The target is a bacterial DinB family protein.

Target sequence: MKIESTAFTQADLQGFLNGLLDHERMVLAGRLERASARLARLGPRIRTGPGEGGGDASGDGWSDHEVLAHIAVLSKFYGVLVHRIASGQLTEINLLANTNLRDVAGEQMARIETHELLRMALADHARTVKLLRTVEATALKREVRTETGGAVSADYLARFPLINHLEEHVEQLERSLG

Starting minibinder sequence: QEENPDEYTEEEAKFFLAILYLNAQKKNKSKEAKEKRKEVKKYLKKEAPKMPLSLRVMAGVVL

A model of the two together, with the target as the first chain:
């Protein structure tokens, strides 16, 4: 009697890989949602306001208000970028120029009242959480060309400059506010 | 105006991308780029009153 074996097919491999991408997408969404919820609890405790603080562009010496302004700008900036790359509507970016613009805009955003900065940041997080939970996982792998001749994907921008970066600043605020 | 929490409008996304264009092209001295930047700045100035505060602040950096 021959024992027939079932081989792992190429379709089985593709299904497995797609499942990993869906898991990763949902993990990113959960991380963003949790970091945003932490920020929502911290924001009302921020006591510094517009014009208070003297941090430089590197973040050294930023007041809690200035940290929040930085969070608000990065949340809009990378939220929109992730959406446009995942939709296939953006073919190139300039990473250095974008980082410079983000930082300068963050300095200008520090003129806005704390409660408004918080509202804007939370709104942008919610939009990106919804995208991460609803988009096809393969759309997050869409890439744009960069000024260095390489490429970055939507999920790279979601993971590193948005989510990791937000988590770091939330931790920074938690340490500052005790 | 209150932002729509469920999605970015096409108008908001177009405005944001126009800001990125101006910033990335600010040192491009070609005649074509200078004319394009003039048209994009005109567009930003016209549309800015319709945009959320954060986008208006960002536009101010490149105008």
């Amino acid at each position: 009697m021959k024992i027939e074996s079932t081989a792992f097919t190429q379709a089985d491999l593709q299904g497995f890989l797609n499942g990993l991408l869906d898991h990763e997408r949902m993990v990113l969404a959960g991380r963003l949602e949790r970091a945003s919820a932490r920020l929502a609890r911290l924001g009302p405790r921020i006591r510094t306001g517009p014009g208070e603080g003297g941090g430089d562009a590197s973040g050294d010496g930023w007041s809690d208000h200035e940290v929040l302004a930085h969070i608000a700008v990065l949340s809009k900036f990378y939220g929109v970028l992730v959406h446009r790359i995942a939709s296939g509507q953006l073919t190139e970016i300039n990473l250095l120029a974008n980082t410079n613009l983000r930082d300068v805009a963050g300095e200008q955003m520090a003129r806005i009242e704390t409660h408004e900065l918080l509202r804007m940041a939370l709104a942008d997080h919610a939009r990106t959480v919804k995208l991460l939970r609803t988009v096809e996982a393969t759309a997050l792998k869409r890439e744009v060309r960069t000024e260095t001749g390489g490429a970055v994907s939507a999920d790279y921008l979601a993971r590193f400059p948005l989510i990791n970066h937000l988590e770091e600043h939330v931790e920074q605020l938690e340490r500052s506010l005790g | 105006q209150e932002e729509n929490p469920d999605e970015y409008t096409e108008e908001e996304a177009k405005f944001f991308l126009a800001i990125l264009y101006l910033n990335a092209q600010k040192k491009n001295k070609s005649k074509e780029a200078k004319e394009k930047r003039k048209e994009v700045k005109k567009y930003l100035k016209k549309e800015a009153p319709k945009m959320p505060l954060s986008l208006r602040v960002m536009a101010g950096v490149v105008l």

All structures and changes in binding described here are computed predictions, not measurements.

The first variant combines E3I and L20A. The binder's Glu3, in the N-terminal loop, only grazes target Arg119 and Arg127, while Leu20 in helix 1 rests against target Phe77 and Asn98. Versus the starting design, the pair is predicted to bind far worse. Ile3 makes no lasting contact, and Ala20 loses Phe77 and just brushes target Asn98 and Leu101. Removing hydrophobic cover from Phe77 is the likelier cause, although the two mutations are not separated. The starting sequence remains the working design.

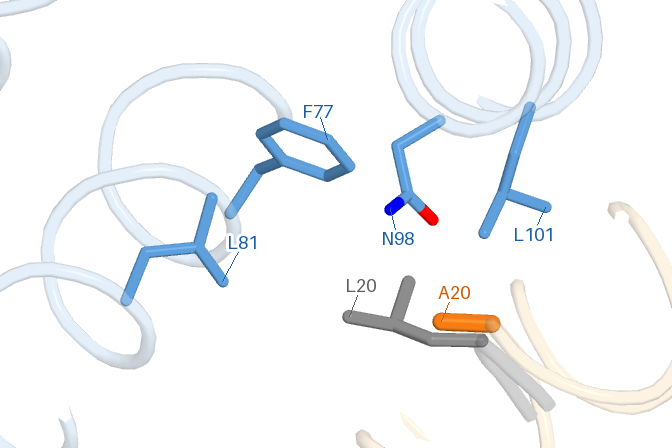
L20A near target Phe77, Leu81, Asn98 and Leu101, with the old side chain in gray, the new one in orange and target residues in blue. The close-ups each come from a single predicted structure, whose polar contacts are dashed; the description keeps to bonds found in a majority of the models.

Next come Y8F and K14E. The binder's loop residue Tyr8 lies against target Gly79, Val80, His83, Asp124 and Arg127 and hydrogen-bonds to Asp124; Lys14 in helix 1 has no stable partner. In the model, these mutations strongly favor binding to the target, and both enter the working design. Phe8 gives up the hydrogen bond but keeps the same neighbors and adds target Thr128, while Glu14 lightly touches target Arg84. Elsewhere, binder Glu7 and Glu12 gain salt bridges to target Lys130 and Lys76, respectively, and binder Ser54 also meets Lys76. The ring may sit better without its hydroxyl, or removing a positive charge near Arg84 may relieve repulsion; neither mutation can take the credit alone.

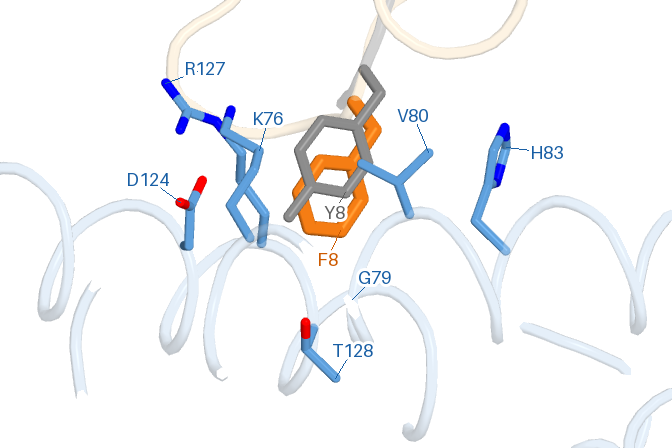
Y8F among target Gly79, Val80, His83, Asp124, Arg127 and Thr128.

R56K changes an arginine in binder helix 3 that has no steady contact with the target. Upon this mutation, the complex is predicted to form about as readily as with the working design. Lys56 finds no partner either, so the swap of one positive side chain for another probably leaves the interface undisturbed. It is not kept.

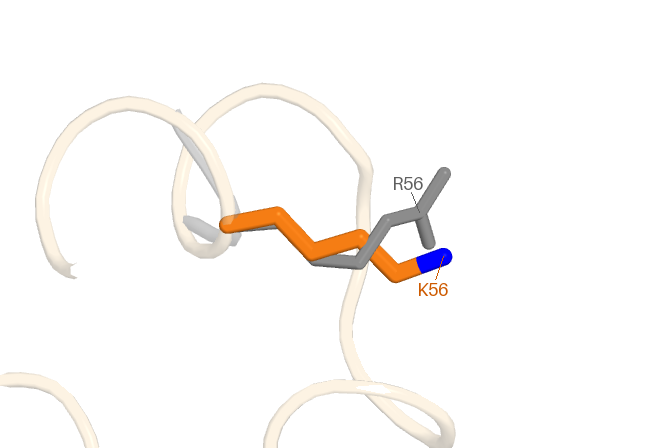
R56K on the binder, with no target residue near enough to be drawn.

L17Q replaces a leucine in binder helix 1 that leans on target Arg84 and Leu90. The predicted effect on the binder's hold on the target is a tighter grip, and Gln17 joins the working design. The glutamine still lies against Leu90, and now hydrogen-bonds to Arg84 and to the backbone of target Gln89. Binder Val57 also picks up target Ala105. This partly polar site seems to suit a side chain whose methylene groups can pack while its amide makes bonds that leucine cannot.

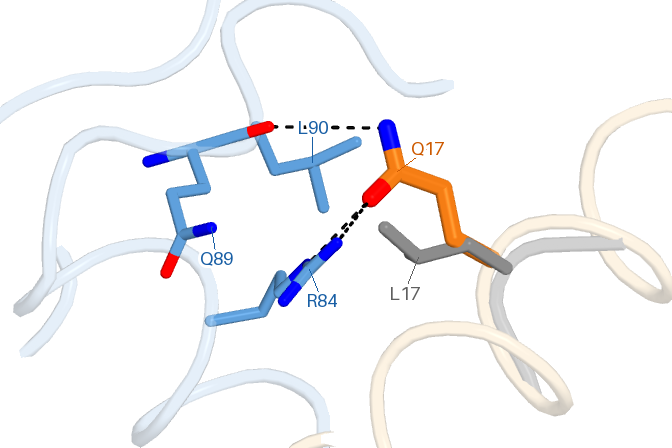
L17Q beside target Arg84, Gln89 and Leu90.

E10L and N23V both fall in binder helix 1. Glu10 forms a salt bridge with target Arg84, and Asn23 hydrogen-bonds to the backbone of target Ala97 while touching Leu101. This variant is expected to lose a great deal of affinity relative to the working design, and it is dropped. Leu10 hardly reaches Arg84, and Val23 sits against Ala97 and Leu101 without a hydrogen bond. Nonpolar contact apparently fails to replace the polar interactions, though which loss matters more is unresolved.

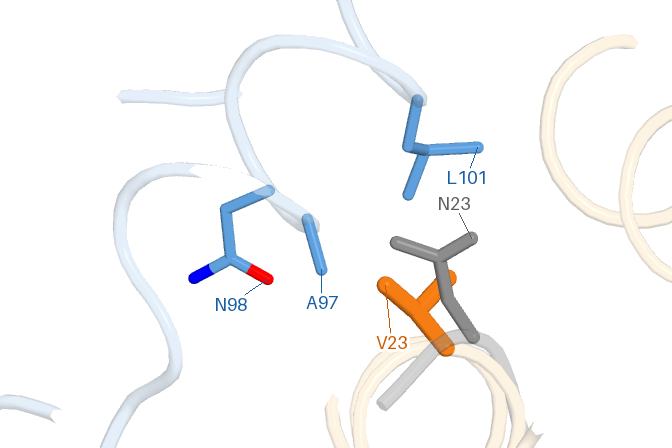
N23V beside target Ala97, Asn98 and Leu101.

A13Y puts an aromatic ring in binder helix 1, where the methyl group of Ala13 meets target Arg84. Versus the working design, it is predicted to bind much worse, so alanine stays. Tyr13 spreads over target Val80, His83 and Arg84, while binder Phe8 loses its contact with target Thr128. Because Phe8 also uses Val80 and His83, the tyrosine probably crowds it. A residue can touch more of the target and still harm the fit as a whole.

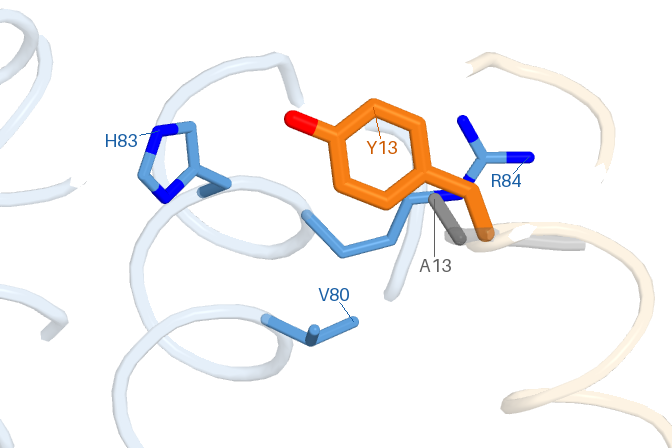
A13Y with target Val80, His83 and Arg84.

P5K alters the binder's N-terminal loop, where the backbone of Pro5 hydrogen-bonds to target Arg127. The mutation has an essentially neutral influence on computed binding and is not adopted. Lys5 makes the same bond, presumably because a main-chain interaction depends little on the side chain.

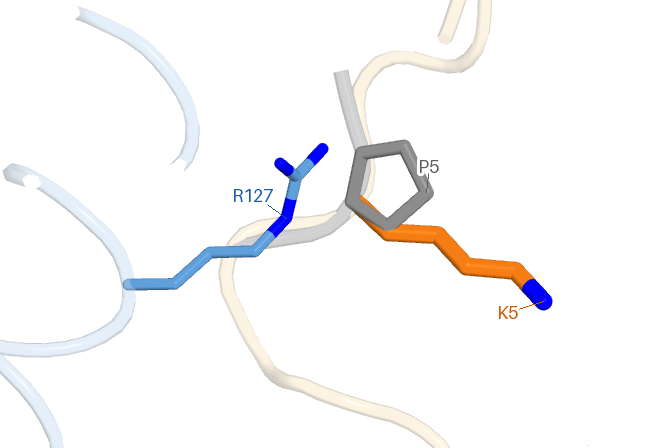
P5K next to target Arg127.

Another variant pairs P5K with K41E. Binder Pro5 has its backbone bond to target Arg127, whereas Lys41 in helix 2 makes no lasting target contact. With both mutations, the modelled complex forms about as readily as the working design's, and neither is retained. Lys5 preserves the bond, Glu41 stays unengaged, and the backbone of binder Glu3 gains a bond to Arg127 that brings no evident benefit.

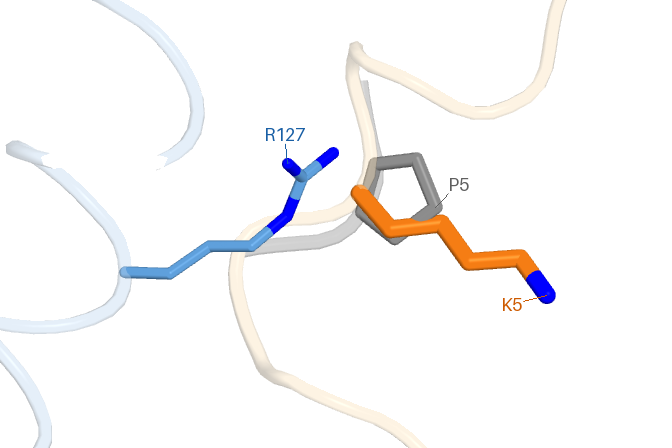
P5K, from the variant that also carries K41E, with target Arg127.

D6E and K45R each preserve a charge. In the binder's loop, Asp6 lies against target Lys130 and forms a salt bridge with it; Lys45 in helix 2 has no regular target partner. The predicted hold is neither appreciably tighter nor looser, and the working design is unchanged. Glu6 keeps the salt bridge without the packing, and Arg45 engages nothing on the target. Charge may count for more than side-chain length at position 6.

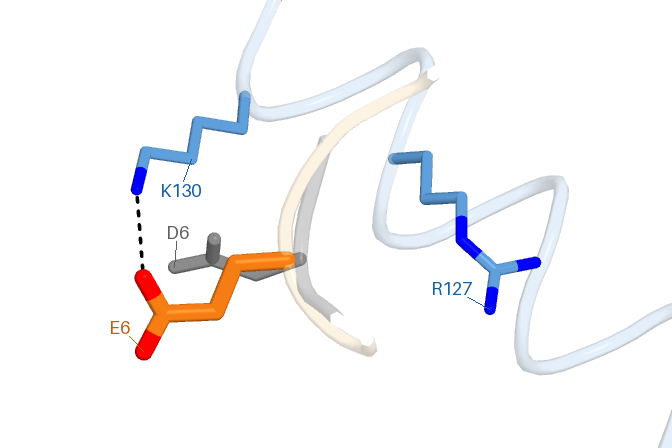
D6E near target Arg127 and Lys130.

E3D and V57I modify opposite ends of the binder. In the working design, loop residue Glu3 has no steady target contact, while Val57 in helix 3 nestles against target Ala105, Gln108 and Met109. This variant is expected to keep roughly the same affinity and is set aside. Asp3 remains free, and Ile57 touches the same residues as valine, suggesting room for an extra carbon but little reward for it.

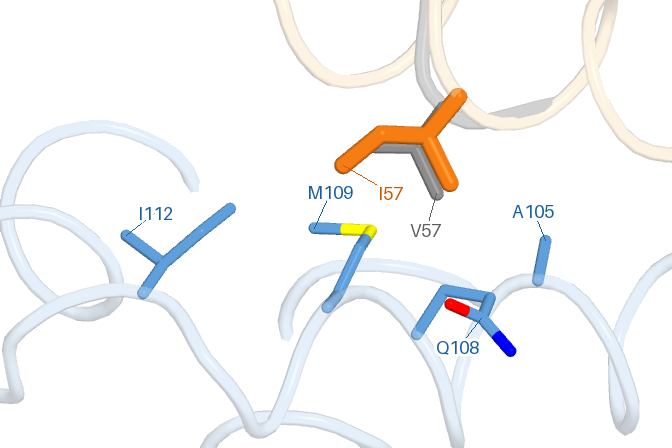
V57I among target Ala105, Gln108, Met109 and Ile112.

L20F comes together with P52K. Binder Leu20 rests on target Phe77, and Pro52, in the loop before helix 3, grazes target Lys76. Versus the working design, the pair is predicted to bind far worse and is discarded. The binder cannot be placed reliably on the target, so there are no new contacts to explain the result. A phenyl ring might be too bulky at position 20, or Lys52 might repel Lys76 and loosen the loop, but both ideas are conjecture.

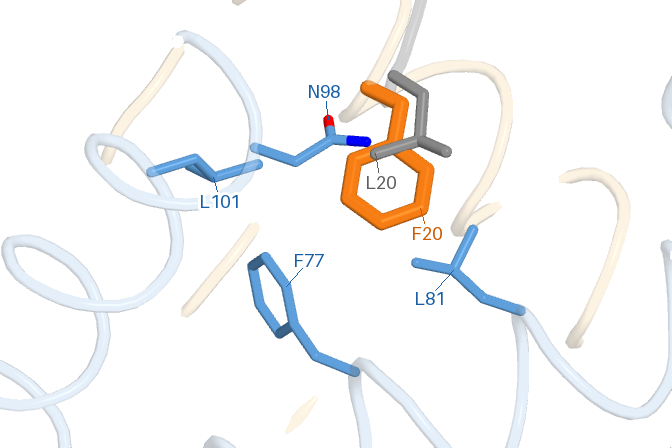
L20F with target Phe77, Leu81, Asn98 and Leu101.

S54W exchanges a serine in binder helix 3 that touches target Lys76 and Met109. This mutation within the binding region is computed to strongly disfavor binding, and Ser54 stays. The model gives no trustworthy arrangement of the complex, so the contacts of Trp54 are unknown. A plausible reading is that an indole ring cannot fit the space occupied by serine.

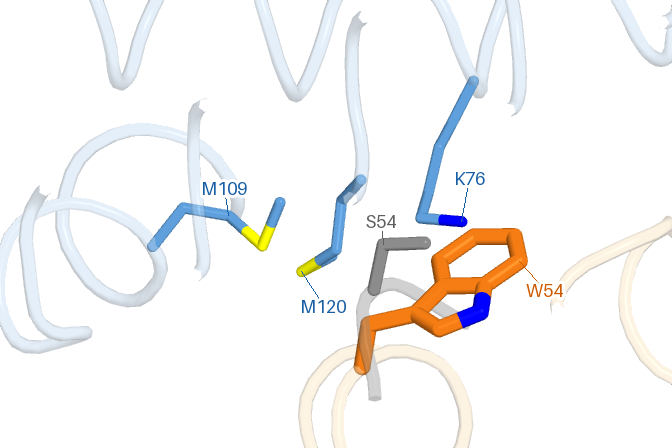
S54W near target Lys76, Met109 and Met120.

A48G is combined with V57I. Binder Ala48 in helix 2 has no persistent target contact, and Val57 meets target Ala105, Gln108 and Met109. Upon these mutations, the complex is predicted to form about as readily, leaving the working design as it is. Gly48 makes no steady contact and Ile57 keeps the valine's neighbors. Binder Asn23 gains packing against target Ala97, while binder Glu12 loses its salt bridge to target Lys76; these shifts may be minor or may offset each other.

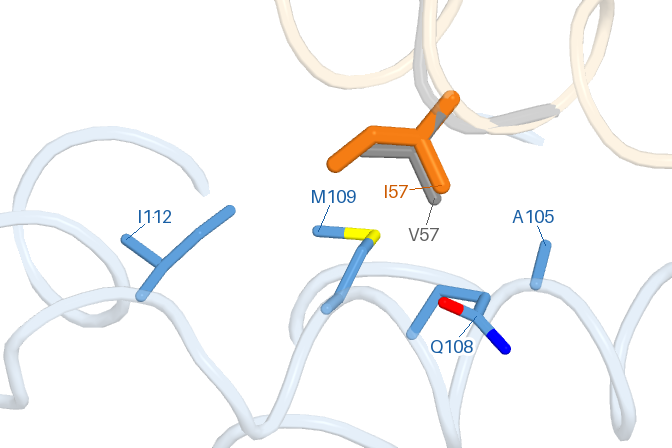
V57I, from the variant that also carries A48G, with target Ala105, Gln108, Met109 and Ile112.

E12R reverses the charge of the residue in binder helix 1 that forms a salt bridge with target Lys76. The modelled hold on the target is much looser than the working design's, and Glu12 is retained. Arg12 finds no stable partner, and the binder's loop suffers too: Pro5 loses its bond to target Arg127, and Glu7 loses both packing and salt bridge with target Lys130. Since the A48G/V57I variant loses the Lys76 bridge without a clear penalty, the damage here more likely comes from placing a positive charge near Lys76 and disturbing the loop.

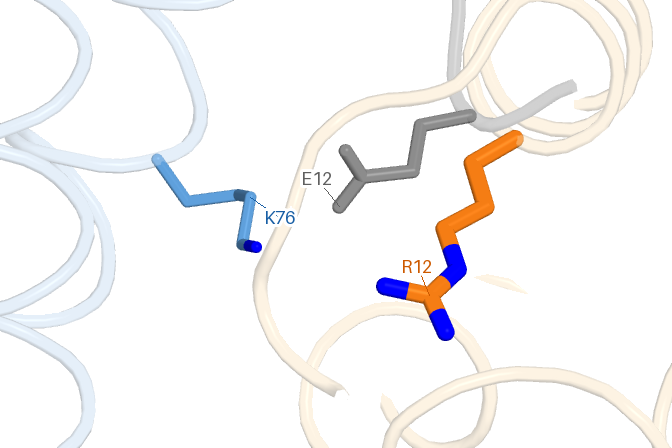
E12R beside target Lys76.

D6E and V57I are then tried together, at binder Asp6, which pairs with target Lys130, and binder Val57, which contacts target Ala105, Gln108 and Met109. The variant is expected to have about the affinity of the working design and is not carried forward. Glu6 holds the salt bridge but not the packing, and Ile57 covers the same patch. Both sites again appear tolerant of slightly larger side chains with the same chemistry.

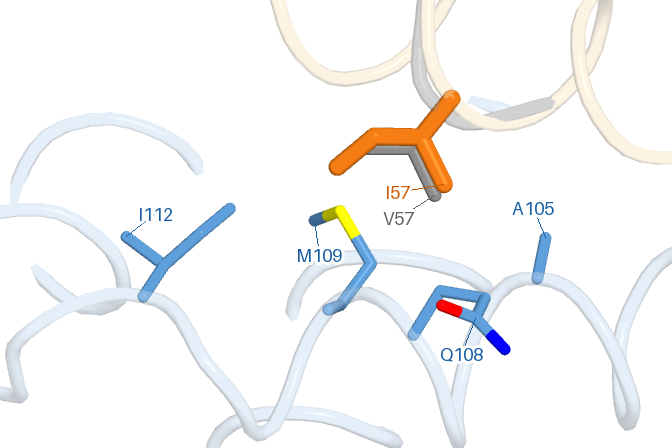
V57I, from the variant that also carries D6E, with target Ala105, Gln108, Met109 and Ile112.

A13L and F16V enlarge one side chain in binder helix 1 and shrink another. Ala13 touches target Arg84, and Phe16 lies across target Phe77, Val80 and Leu81. Versus the working design, the pair is predicted to bind much worse and is rejected. Leu13 reaches target Val80, His83 and Arg84, while Val16 keeps only Val80. Binder Phe8, Ser54 and Val57 lose target Thr128, Lys76 and Ala105, respectively. Crowding like that proposed for Tyr13 and the loss of aromatic packing could both contribute.

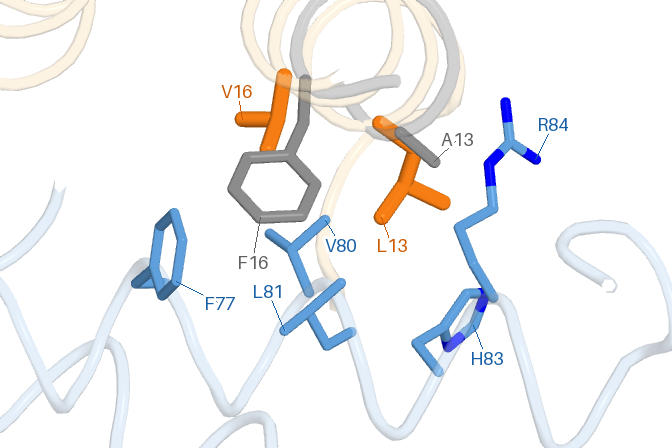
A13L and F16V with target Phe77, Val80, Leu81, His83 and Arg84.

F8Y and E14L revisit two binder positions. Phe8 sits among target Gly79, Val80, His83, Asp124, Arg127 and Thr128, and Glu14 brushes target Arg84. Together the mutations have a roughly neutral influence on predicted binding, so the working design keeps Phe8 and Glu14. Tyr8 occupies the same site, hydrogen-bonding to Thr128 and the backbone of Asp124, and Leu14 rests on Arg84. Either ring can therefore serve in a suitable context. The earlier gain from Y8F/K14E may owe something to removing Lys14, though no variant isolates that change.

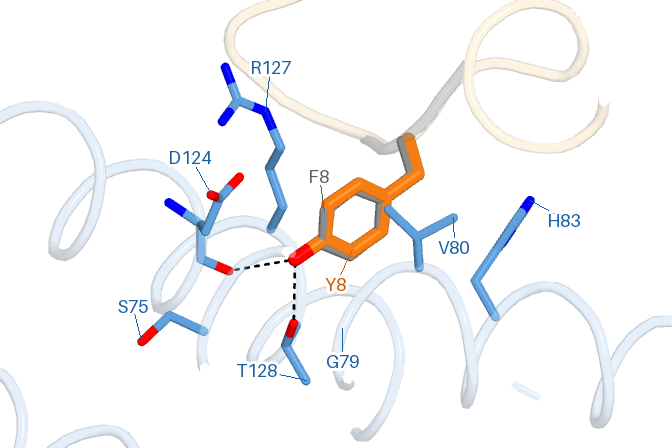
F8Y among target Gly79, Val80, His83, Asp124, Arg127 and Thr128.

L53R introduces a charge in binder helix 3, where Leu53 contacts target Ile112. Upon this mutation, the modelled complex forms about as readily as with the working design, and leucine stays. Arg53 still lies against Ile112, probably because its aliphatic stem can stand in for leucine while the charged tip faces solvent.

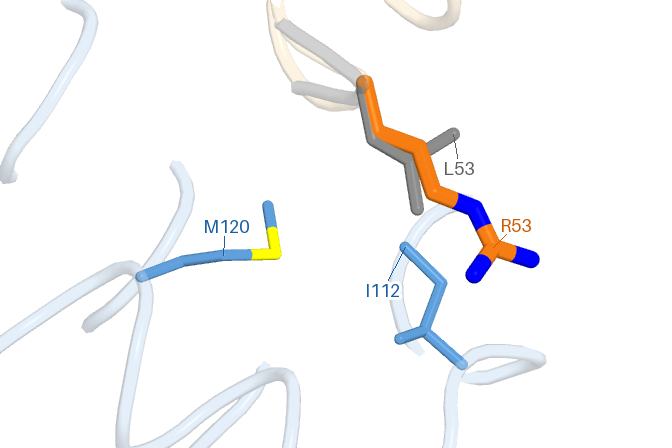
L53R near target Ile112 and Met120.

The best design overall carries Y8F, K14E and L17Q. It is predicted to bind far better than the starting design, and its interface is modelled with confidence.

Final sequence: QEENPDEFTEEEAEFFQAILYLNAQKKNKSKEAKEKRKEVKKYLKKEAPKMPLSLRVMAGVVL

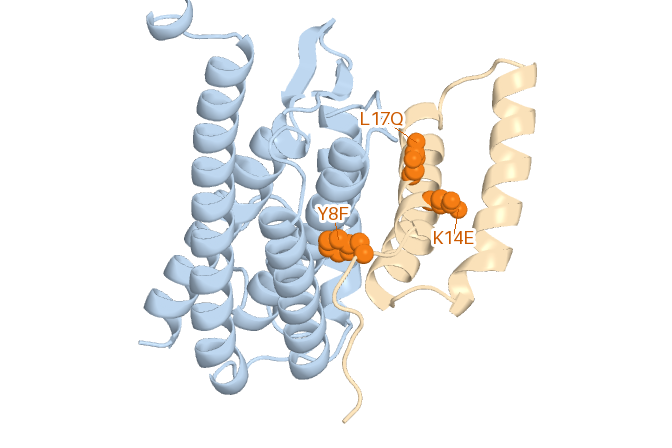
The whole final complex, with the target in pale blue, the binder in pale orange and the side chains changed by Y8F, K14E and L17Q as orange spheres.

For this target, the predictions favor a hydrophobic center bordered by polar and acidic groups. The center uses an aromatic ring at binder position 8 against target Val80, His83 and Arg127, with binder Phe16 and Leu20 covering target Phe77. In helix 3, binder Val57, for which isoleucine also serves, covers target Ala105, Gln108 and Met109, and position 53 accepts leucine or arginine. Binder Leu55, Met58 and Val61 add packing but are never varied.

Around that center, the predictions favor glutamine at binder position 17, bonding to target Arg84 and Gln89; this is the only gain traced to a single mutation. Acidic residues at binder positions 6, 7, 10 and 12 complement target Lys130, Arg84 and Lys76, and binder Asn23 bonds to the target backbone at Ala97. Binder positions 13 and 54 are best kept small.

The clearest things to avoid are bulky rings at those two small positions and a positive charge at position 12. On the less certain evidence of paired mutations, the predictions also argue against lysine at binder position 14, shrinking Phe16, resizing Leu20, and making both Glu10 and Asn23 hydrophobic.